Client: The target is the bacterial DNA mismatch repair protein MutS, possibly just one domain of it, and the binder is a nanobody.

Target sequence: MNDRDFEPANPPEEEESLSEPIELPLEDVLDLHAFSPKEVRDLVEDYLQQAYEAGFTQVRIIHGKGKGVQRAMVHAVLAKSPYVRAVETAPVDWGGWGATVVYLKGRGEEK

Starting nanobody: QVQLQESGGGLVQAGGSLRLSCAASGSTSSINDMGWYRQAPGKEREFVAGITSRGTTDYADSVKGRFTISRDNDTVYLQMNSLKPEDTAVYYCAALKPIVSPDDDENIYWGQGTQVTVSS

The predicted pose of the binder on its target:
Amino acid sequence: MNDRDFEPANPPEEEESLSEPIELPLEDVLDLHAFSPKEVRDLVEDYLQQAYEAGFTQVRIIHGKGKGVQRAMVHAVLAKSPYVRAVETAPVDWGGWGATVVYLKGRGEEK
Amino acid sequence: QVQLQESGGGLVQAGGSLRLSCAASGSTSSINDMGWYRQAPGKEREFVAGITSRGTTDYADSVKGRFTISRDNDTVYLQMNSLKPEDTAVYYCAALKPIVSPDDDENIYWGQGTQVTVSS
Repeated sequence: MNDRDFEPANPPEEEESLSEPIELPLEDVLDLHAFSPKEVRDLVEDYLQQAYEAGFTQVRIIHGKGKGVQRAMVHAVLAKSPYVRAVETAPVDWGGWGATVVYLKGRGEEK
Repeated sequence: QVQLQESGGGLVQAGGSLRLSCAASGSTSSINDMGWYRQAPGKEREFVAGITSRGTTDYADSVKGRFTISRDNDTVYLQMNSLKPEDTAVYYCAALKPIVSPDDDENIYWGQGTQVTVSS
């Protein structure tokens, strides 16, 4: 009983089409509130790659104020990411301590 | 590494005030964010207040208007006014440091905590 790991080895579920293929638009916000800490590392990494390839120069990751664990984990992923130029805590109007603004490398480098 | 030392906790009557301090020592030159979290008996640790290196502050809704966070270099303060019994907790200082070496795996540091007890 103690060694039962019920977490399936599935990636985060993609939203399936109801009756036809649906391409969900990539957003400049990633909200992590529904995910476990185990999922967050891979989810953030995948999101950053998708955002970078889509040409976003700035995105926002919502991790919550909570116990500080999710915030710290997000910042650790961001610090090691090859897609990230800079990070900062969001302005209060954009989530404050519960969110992180991420400046991405790439598509907007002309500026 | 970074070590954090909290001080200023104690026993106070409801409606009273306390001022917490947290001094960072060690490799402190790159600390970005500092903040306060608290944990009451039988509850999970929760965010109280944070301040960035640029001076931007944020607060939990439960303390907004009563608590004020401030920062002087690597020392962070929490002025706690109009204290309520619900504020009773161990208060932990936290510091977020950017990873400066490929070998660094930790980017958040915690103090050992200081007890705040608010009696009615």

Where is the site?

Consultant: It spans a target helix that includes Arg71 to Lys80, a strand around Thr89, and loops carrying Lys65, Lys67 and Trp97. All structures and outcomes here are computed predictions, not measurements. Numbering runs sequentially along each chain, not by an antibody scheme.

Client: In the first round, is Thr52→Asp in the binder's CDR2 predicted to strengthen or weaken binding?

Consultant: It is predicted to weaken it, so the starting design remains the incumbent, the best so far. Thr52 rests against target Thr89, whereas Asp hydrogen-bonds to it. Binder Arg54 and Asn107 gain packing against target Glu88 and Ala72, but binder Asp105 loses its salt bridge to target Lys80, which may outweigh the gains.

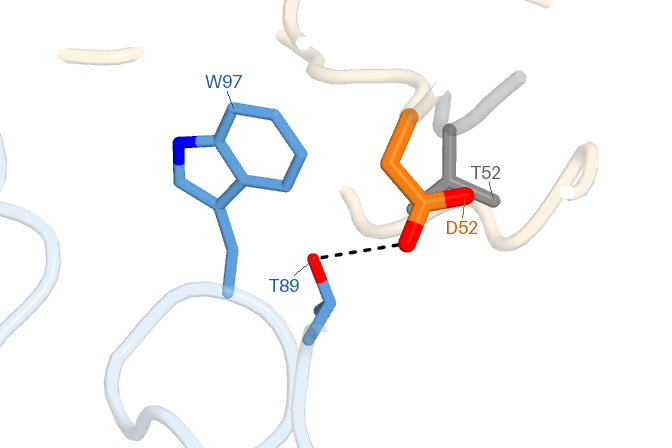
Thr52→Asp near target Thr89 and Trp97, with the old side chain gray, the new one orange and target residues blue. Throughout, dashed lines are the polar contacts of just the one model drawn; a bond that most other predictions lack is treated as absent in the text.

Client: What does Asp58→Gln, also in CDR2, do to the strength of the complex?

Consultant: It is predicted to weaken it greatly. Asp58 forms a salt bridge with target Lys65, lies against target Trp97 and hydrogen-bonds to that residue's backbone. The Gln variant cannot be placed reliably on the target. Losing the charge and lengthening the side chain probably disrupt that arrangement.

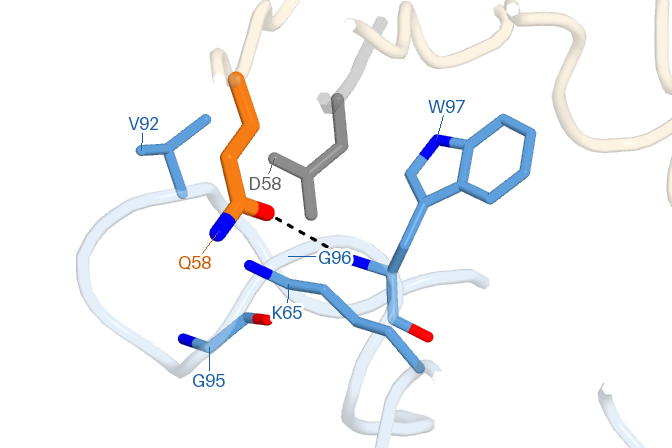
Asp58→Gln near target Lys65, Gly96 and Trp97.

Client: If Ile99→Val were made in CDR3, would binding suffer?

Consultant: No, it is expected to hold steady, and the incumbent stays. Ile99 leans on target Ala79 and Lys80, while the shorter Val makes no lasting contact, so that packing seems to contribute little.

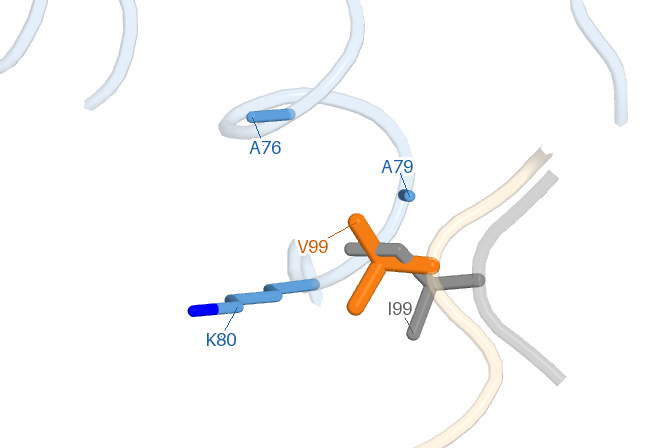
Ile99→Val near target Ala76, Ala79 and Lys80.

Client: Would swapping the incumbent for the CDR3 variant Leu96→Arg improve our hit?

Consultant: No, the prediction is a large setback. Leu96 sits against target His75, and with Arg no dependable binding arrangement emerges. A long, positive side chain may be hard to bury so near target Arg71.

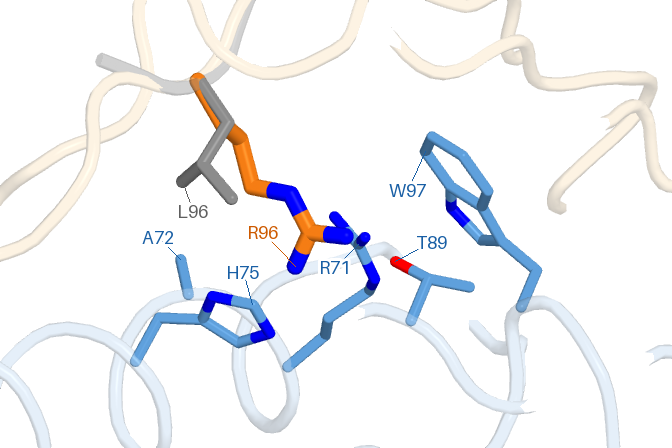
Leu96→Arg, laid onto the earlier design's pose, near target Arg71, Ala72 and His75.

Client: Is Pro98→Trp in CDR3 predicted to strengthen or weaken binding?

Consultant: It is predicted to strengthen it, and this variant becomes the incumbent. Pro98 has no consistent contact, but Trp reaches target Ala79 on the helix and Val87 on the strand. Its broad ring probably helps by covering this nonpolar patch. Binder Asp58 and Asn107 also gain packing against target Gly96 and Ala72, while binder Asp105 loses its salt bridge to target Lys80.

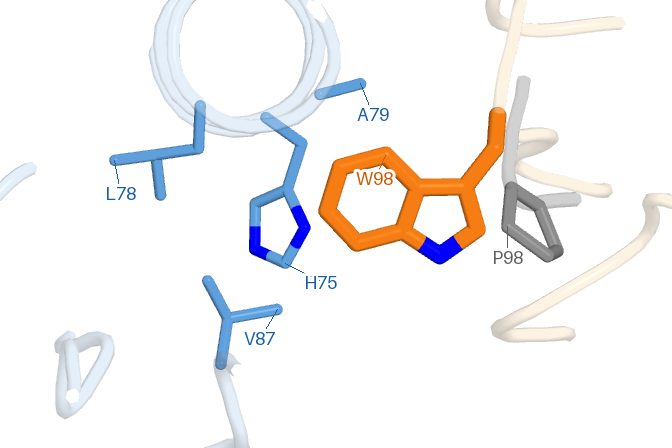
Pro98→Trp near target His75, Leu78, Ala79 and Val87.

Client: With Trp98 in the binder, what does Thr52→Asp do to the strength of the complex?

Consultant: Nothing notable is predicted, so Thr stays. Asp again trades packing against target Thr89 for a hydrogen bond. Binder Arg54 and Thr56 settle against target Glu88 and Thr89, without a clear net benefit.

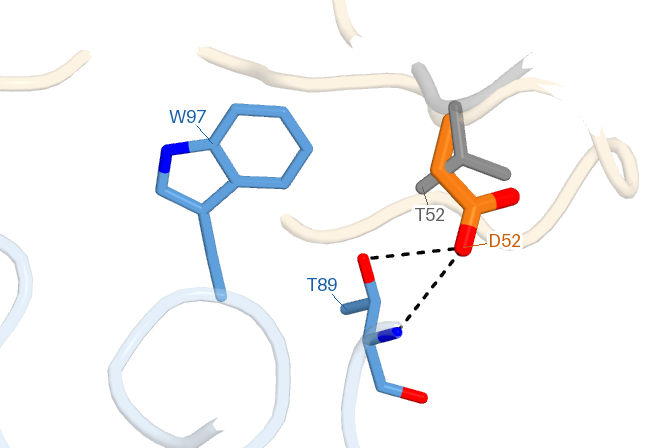
Thr52→Asp near target Thr89 and Trp97.

Client: If Ile108→Leu were made in CDR3, would binding suffer?

Consultant: No, predicted binding improves, and Leu108 joins Trp98 in the incumbent. Both side chains lie against target Ala72, so the contacts don't explain the gain. Leucine's different branching may fit the helix surface better.

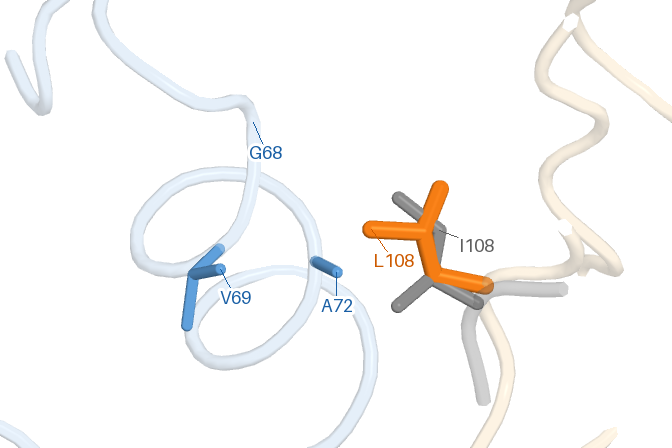
Ile108→Leu near target Gly68, Val69 and Ala72.

Client: Would swapping this incumbent for its Thr52→Asp variant improve our hit?

Consultant: Yes, it is a predicted improvement, and Asp52 is carried forward. A hydrogen bond to target Thr89 again replaces packing, and binder Thr56 gains contact with Thr89. The same hydrogen bond has now accompanied a loss, a tie and a gain, so it cannot explain the outcome alone. The value of this change appears to depend on the rest of the binder.

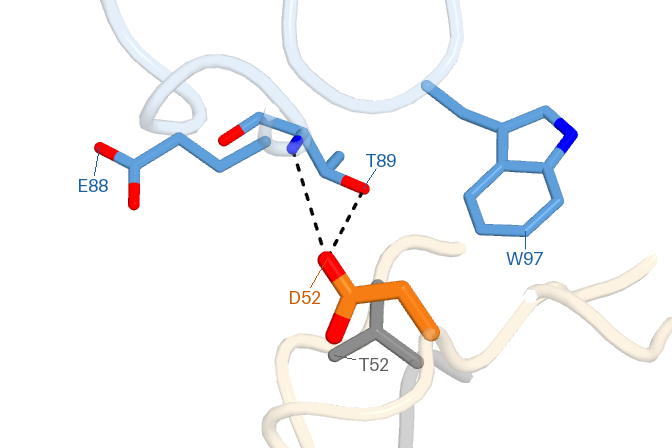
Thr52→Asp near target Glu88, Thr89 and Trp97.

Client: In the next round, is Leu96→Phe predicted to strengthen or weaken binding?

Consultant: Neither; predicted binding stays about the same, and Leu remains. Leu96 now touches target Ala72 and His75. Phe keeps Ala72 and trades His75 for target Gly68, Arg71 and Trp97, while binder Asp52 adds packing against target Thr89. Given the Arg result, this position seems to want a nonpolar side chain, with no reward for extra bulk.

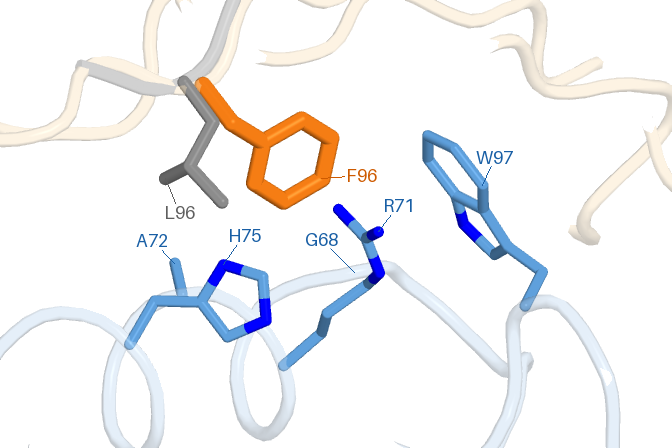
Leu96→Phe near target Gly68, Arg71, Ala72, His75 and Trp97.

Client: What does Asp58→Ser do to the strength of the complex?

Consultant: It weakens the modelled complex. Ser still touches target Trp97, but loses the hydrogen bond to its backbone, the packing against target Gly96 and the salt bridge to target Lys65. Since both a longer and a shorter neutral residue fare worse, the carboxylate probably matters.

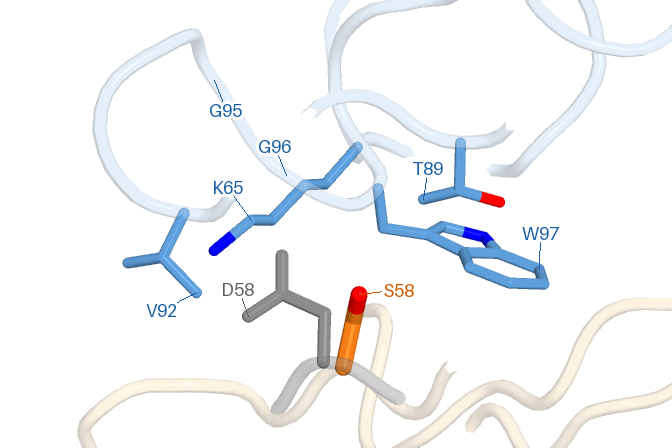
Asp58→Ser near target Lys65, Gly96 and Trp97.

Client: If Thr56→Ile were made in CDR2, would binding suffer?

Consultant: No, it is predicted to hold steady, and the change is not kept. Either side chain rests against target Thr89, which suggests that the binder's hydroxyl is dispensable here.

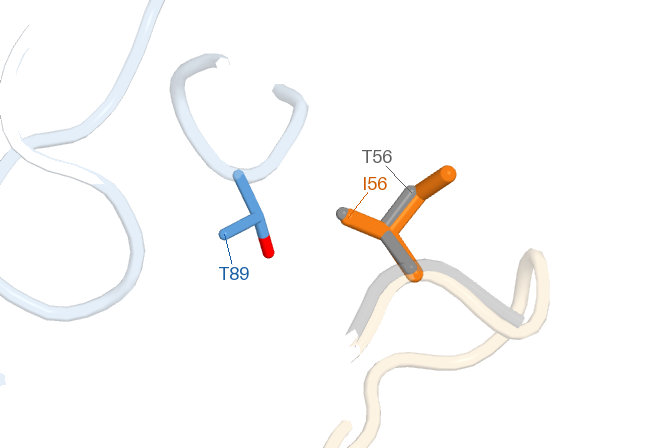
Thr56→Ile near target Thr89.

Client: Would swapping the incumbent for the CDR3 variant Asp104→Gln improve our hit?

Consultant: No, the prediction is a lateral move. Both versions make a backbone hydrogen bond with target Lys80, an interaction that apparently has no need of the side chain's charge.

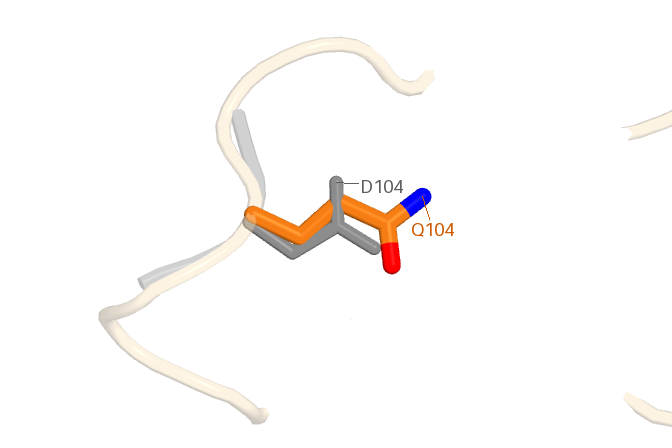
Asp104→Gln, with no target residue close enough to be drawn.

Client: Is Ser101→Val, in the same loop, predicted to strengthen or weaken binding?

Consultant: Neither; predicted binding is much the same, so Ser stays. Both residues only graze target Lys80, probably leaving Val little surface to bury.

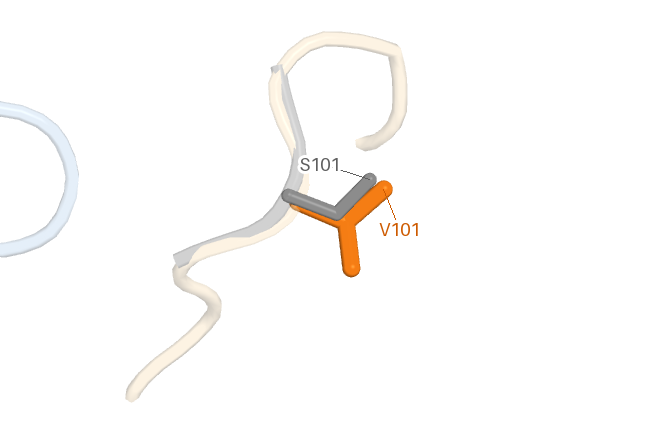
Ser101→Val, with no target residue near enough to be shown.

Client: What does Gly50→Leu in CDR2 do to the strength of the complex?

Consultant: It is predicted to weaken it severely. Gly50 just brushes target Trp97, and the Leu variant finds no convincing placement. Glycine probably leaves room for the target's ring, so a light contact need not mean there is space to fill.

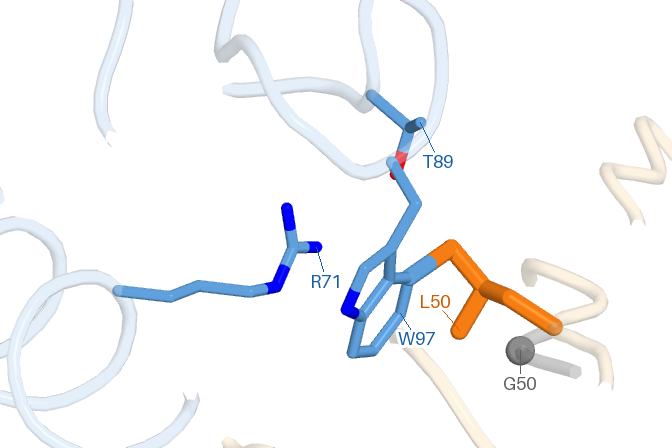
Gly50→Leu near target Arg71, Thr89 and Trp97.

Client: If Leu108→Ala were made, would binding suffer?

Consultant: Yes, predicted binding suffers badly. Leu sits against target Ala72, which Ala hardly reaches. Binder Asp104 also loses its backbone hydrogen bond with target Lys80, though binder Asp52 and Val100 gain packing against target Thr89 and Lys80. Together with the Ile comparison, this suggests that both reach and shape matter here.

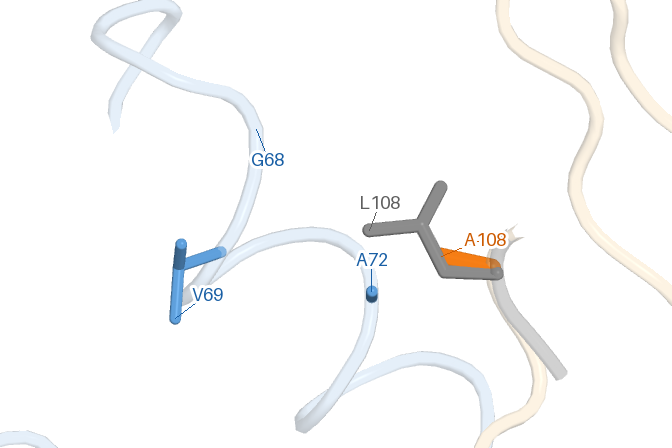
Leu108→Ala near target Gly68, Val69 and Ala72.

Client: Would swapping the incumbent for the CDR3 variant Pro102→Asp improve our hit?

Consultant: No, it is predicted to be a sideways step. Like Pro, Asp only skims target Lys80, forming no salt bridge despite the opposite charges. The backbone hydrogen bond with that lysine simply shifts from binder Asp104 to Asp103.

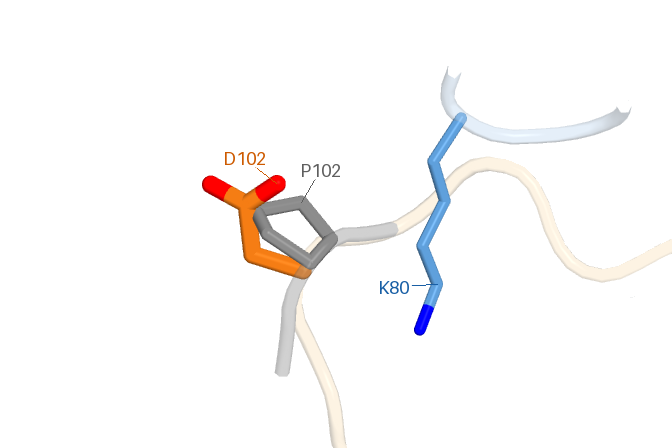
Pro102→Asp near target Lys80.

Client: Is Asn107→Ile in CDR3 predicted to strengthen or weaken binding?

Consultant: It is predicted to weaken it greatly. Asn107 touches target Ala72 and hydrogen-bonds to its backbone. Ile spreads across target Ala72, His75 and Ala76 but cannot make that bond. Binder Leu96 gains contact with target Arg71, yet binder Asp52 and Thr56 lose their hold on target Thr89, as binder Asp104 does on target Lys80. The Asn hydrogen bond may therefore help align the wider interface.

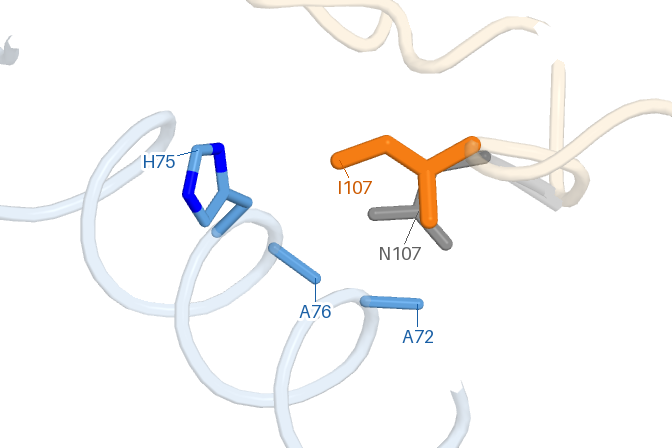
Asn107→Ile near target Ala72, His75 and Ala76.

Client: Which design comes out best overall?

Consultant: The one carrying Pro98→Trp, Ile108→Leu and Thr52→Asp. It is predicted to bind far better than the start, with a confidently modelled interface.

Final nanobody: QVQLQESGGGLVQAGGSLRLSCAASGSTSSINDMGWYRQAPGKEREFVAGIDSRGTTDYADSVKGRFTISRDNDTVYLQMNSLKPEDTAVYYCAALKWIVSPDDDENLYWGQGTQVTVSS

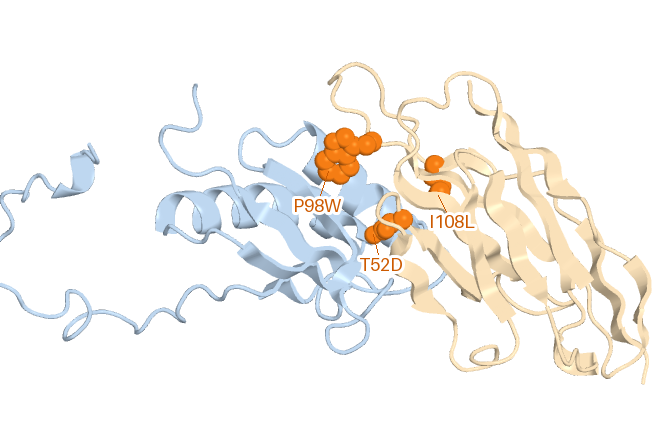
The whole final complex, with the target pale blue, the binder pale orange and side chains that differ from the start as orange spheres.

Client: So what does this target want from a binder?

Consultant: Along the target helix, the predictions favor substantial nonpolar side chains in CDR3: Trp98 over target Leu78, Ala79 and the neighboring strand's Val87, Leu108 against target Ala72, and Leu or Phe at binder position 96. Among them they favor a polar Asn107, bonded to the helix backbone.

In CDR2, they favor Asp58 facing target Lys65 and Trp97, and a tiny Gly50 beside that tryptophan. Binder Asp52, bonded to target Thr89, helps only in the design that already has Trp98 and Leu108.

The modelled interface also has salt bridges from binder Asp33, Glu44 and Arg54 to target Arg71, Lys67 and Glu88 respectively, and the binder's framework Tyr37 and Phe47 lie against the target loops, though no round tests these positions.

The predictions argue against Arg at binder position 96, bulk at 50, losing the acid at 58, shrinking 108, or trading the hydrogen bond at 107 for more packing. The changes tried at 56, 99, 101, 102 and 104 make little predicted difference.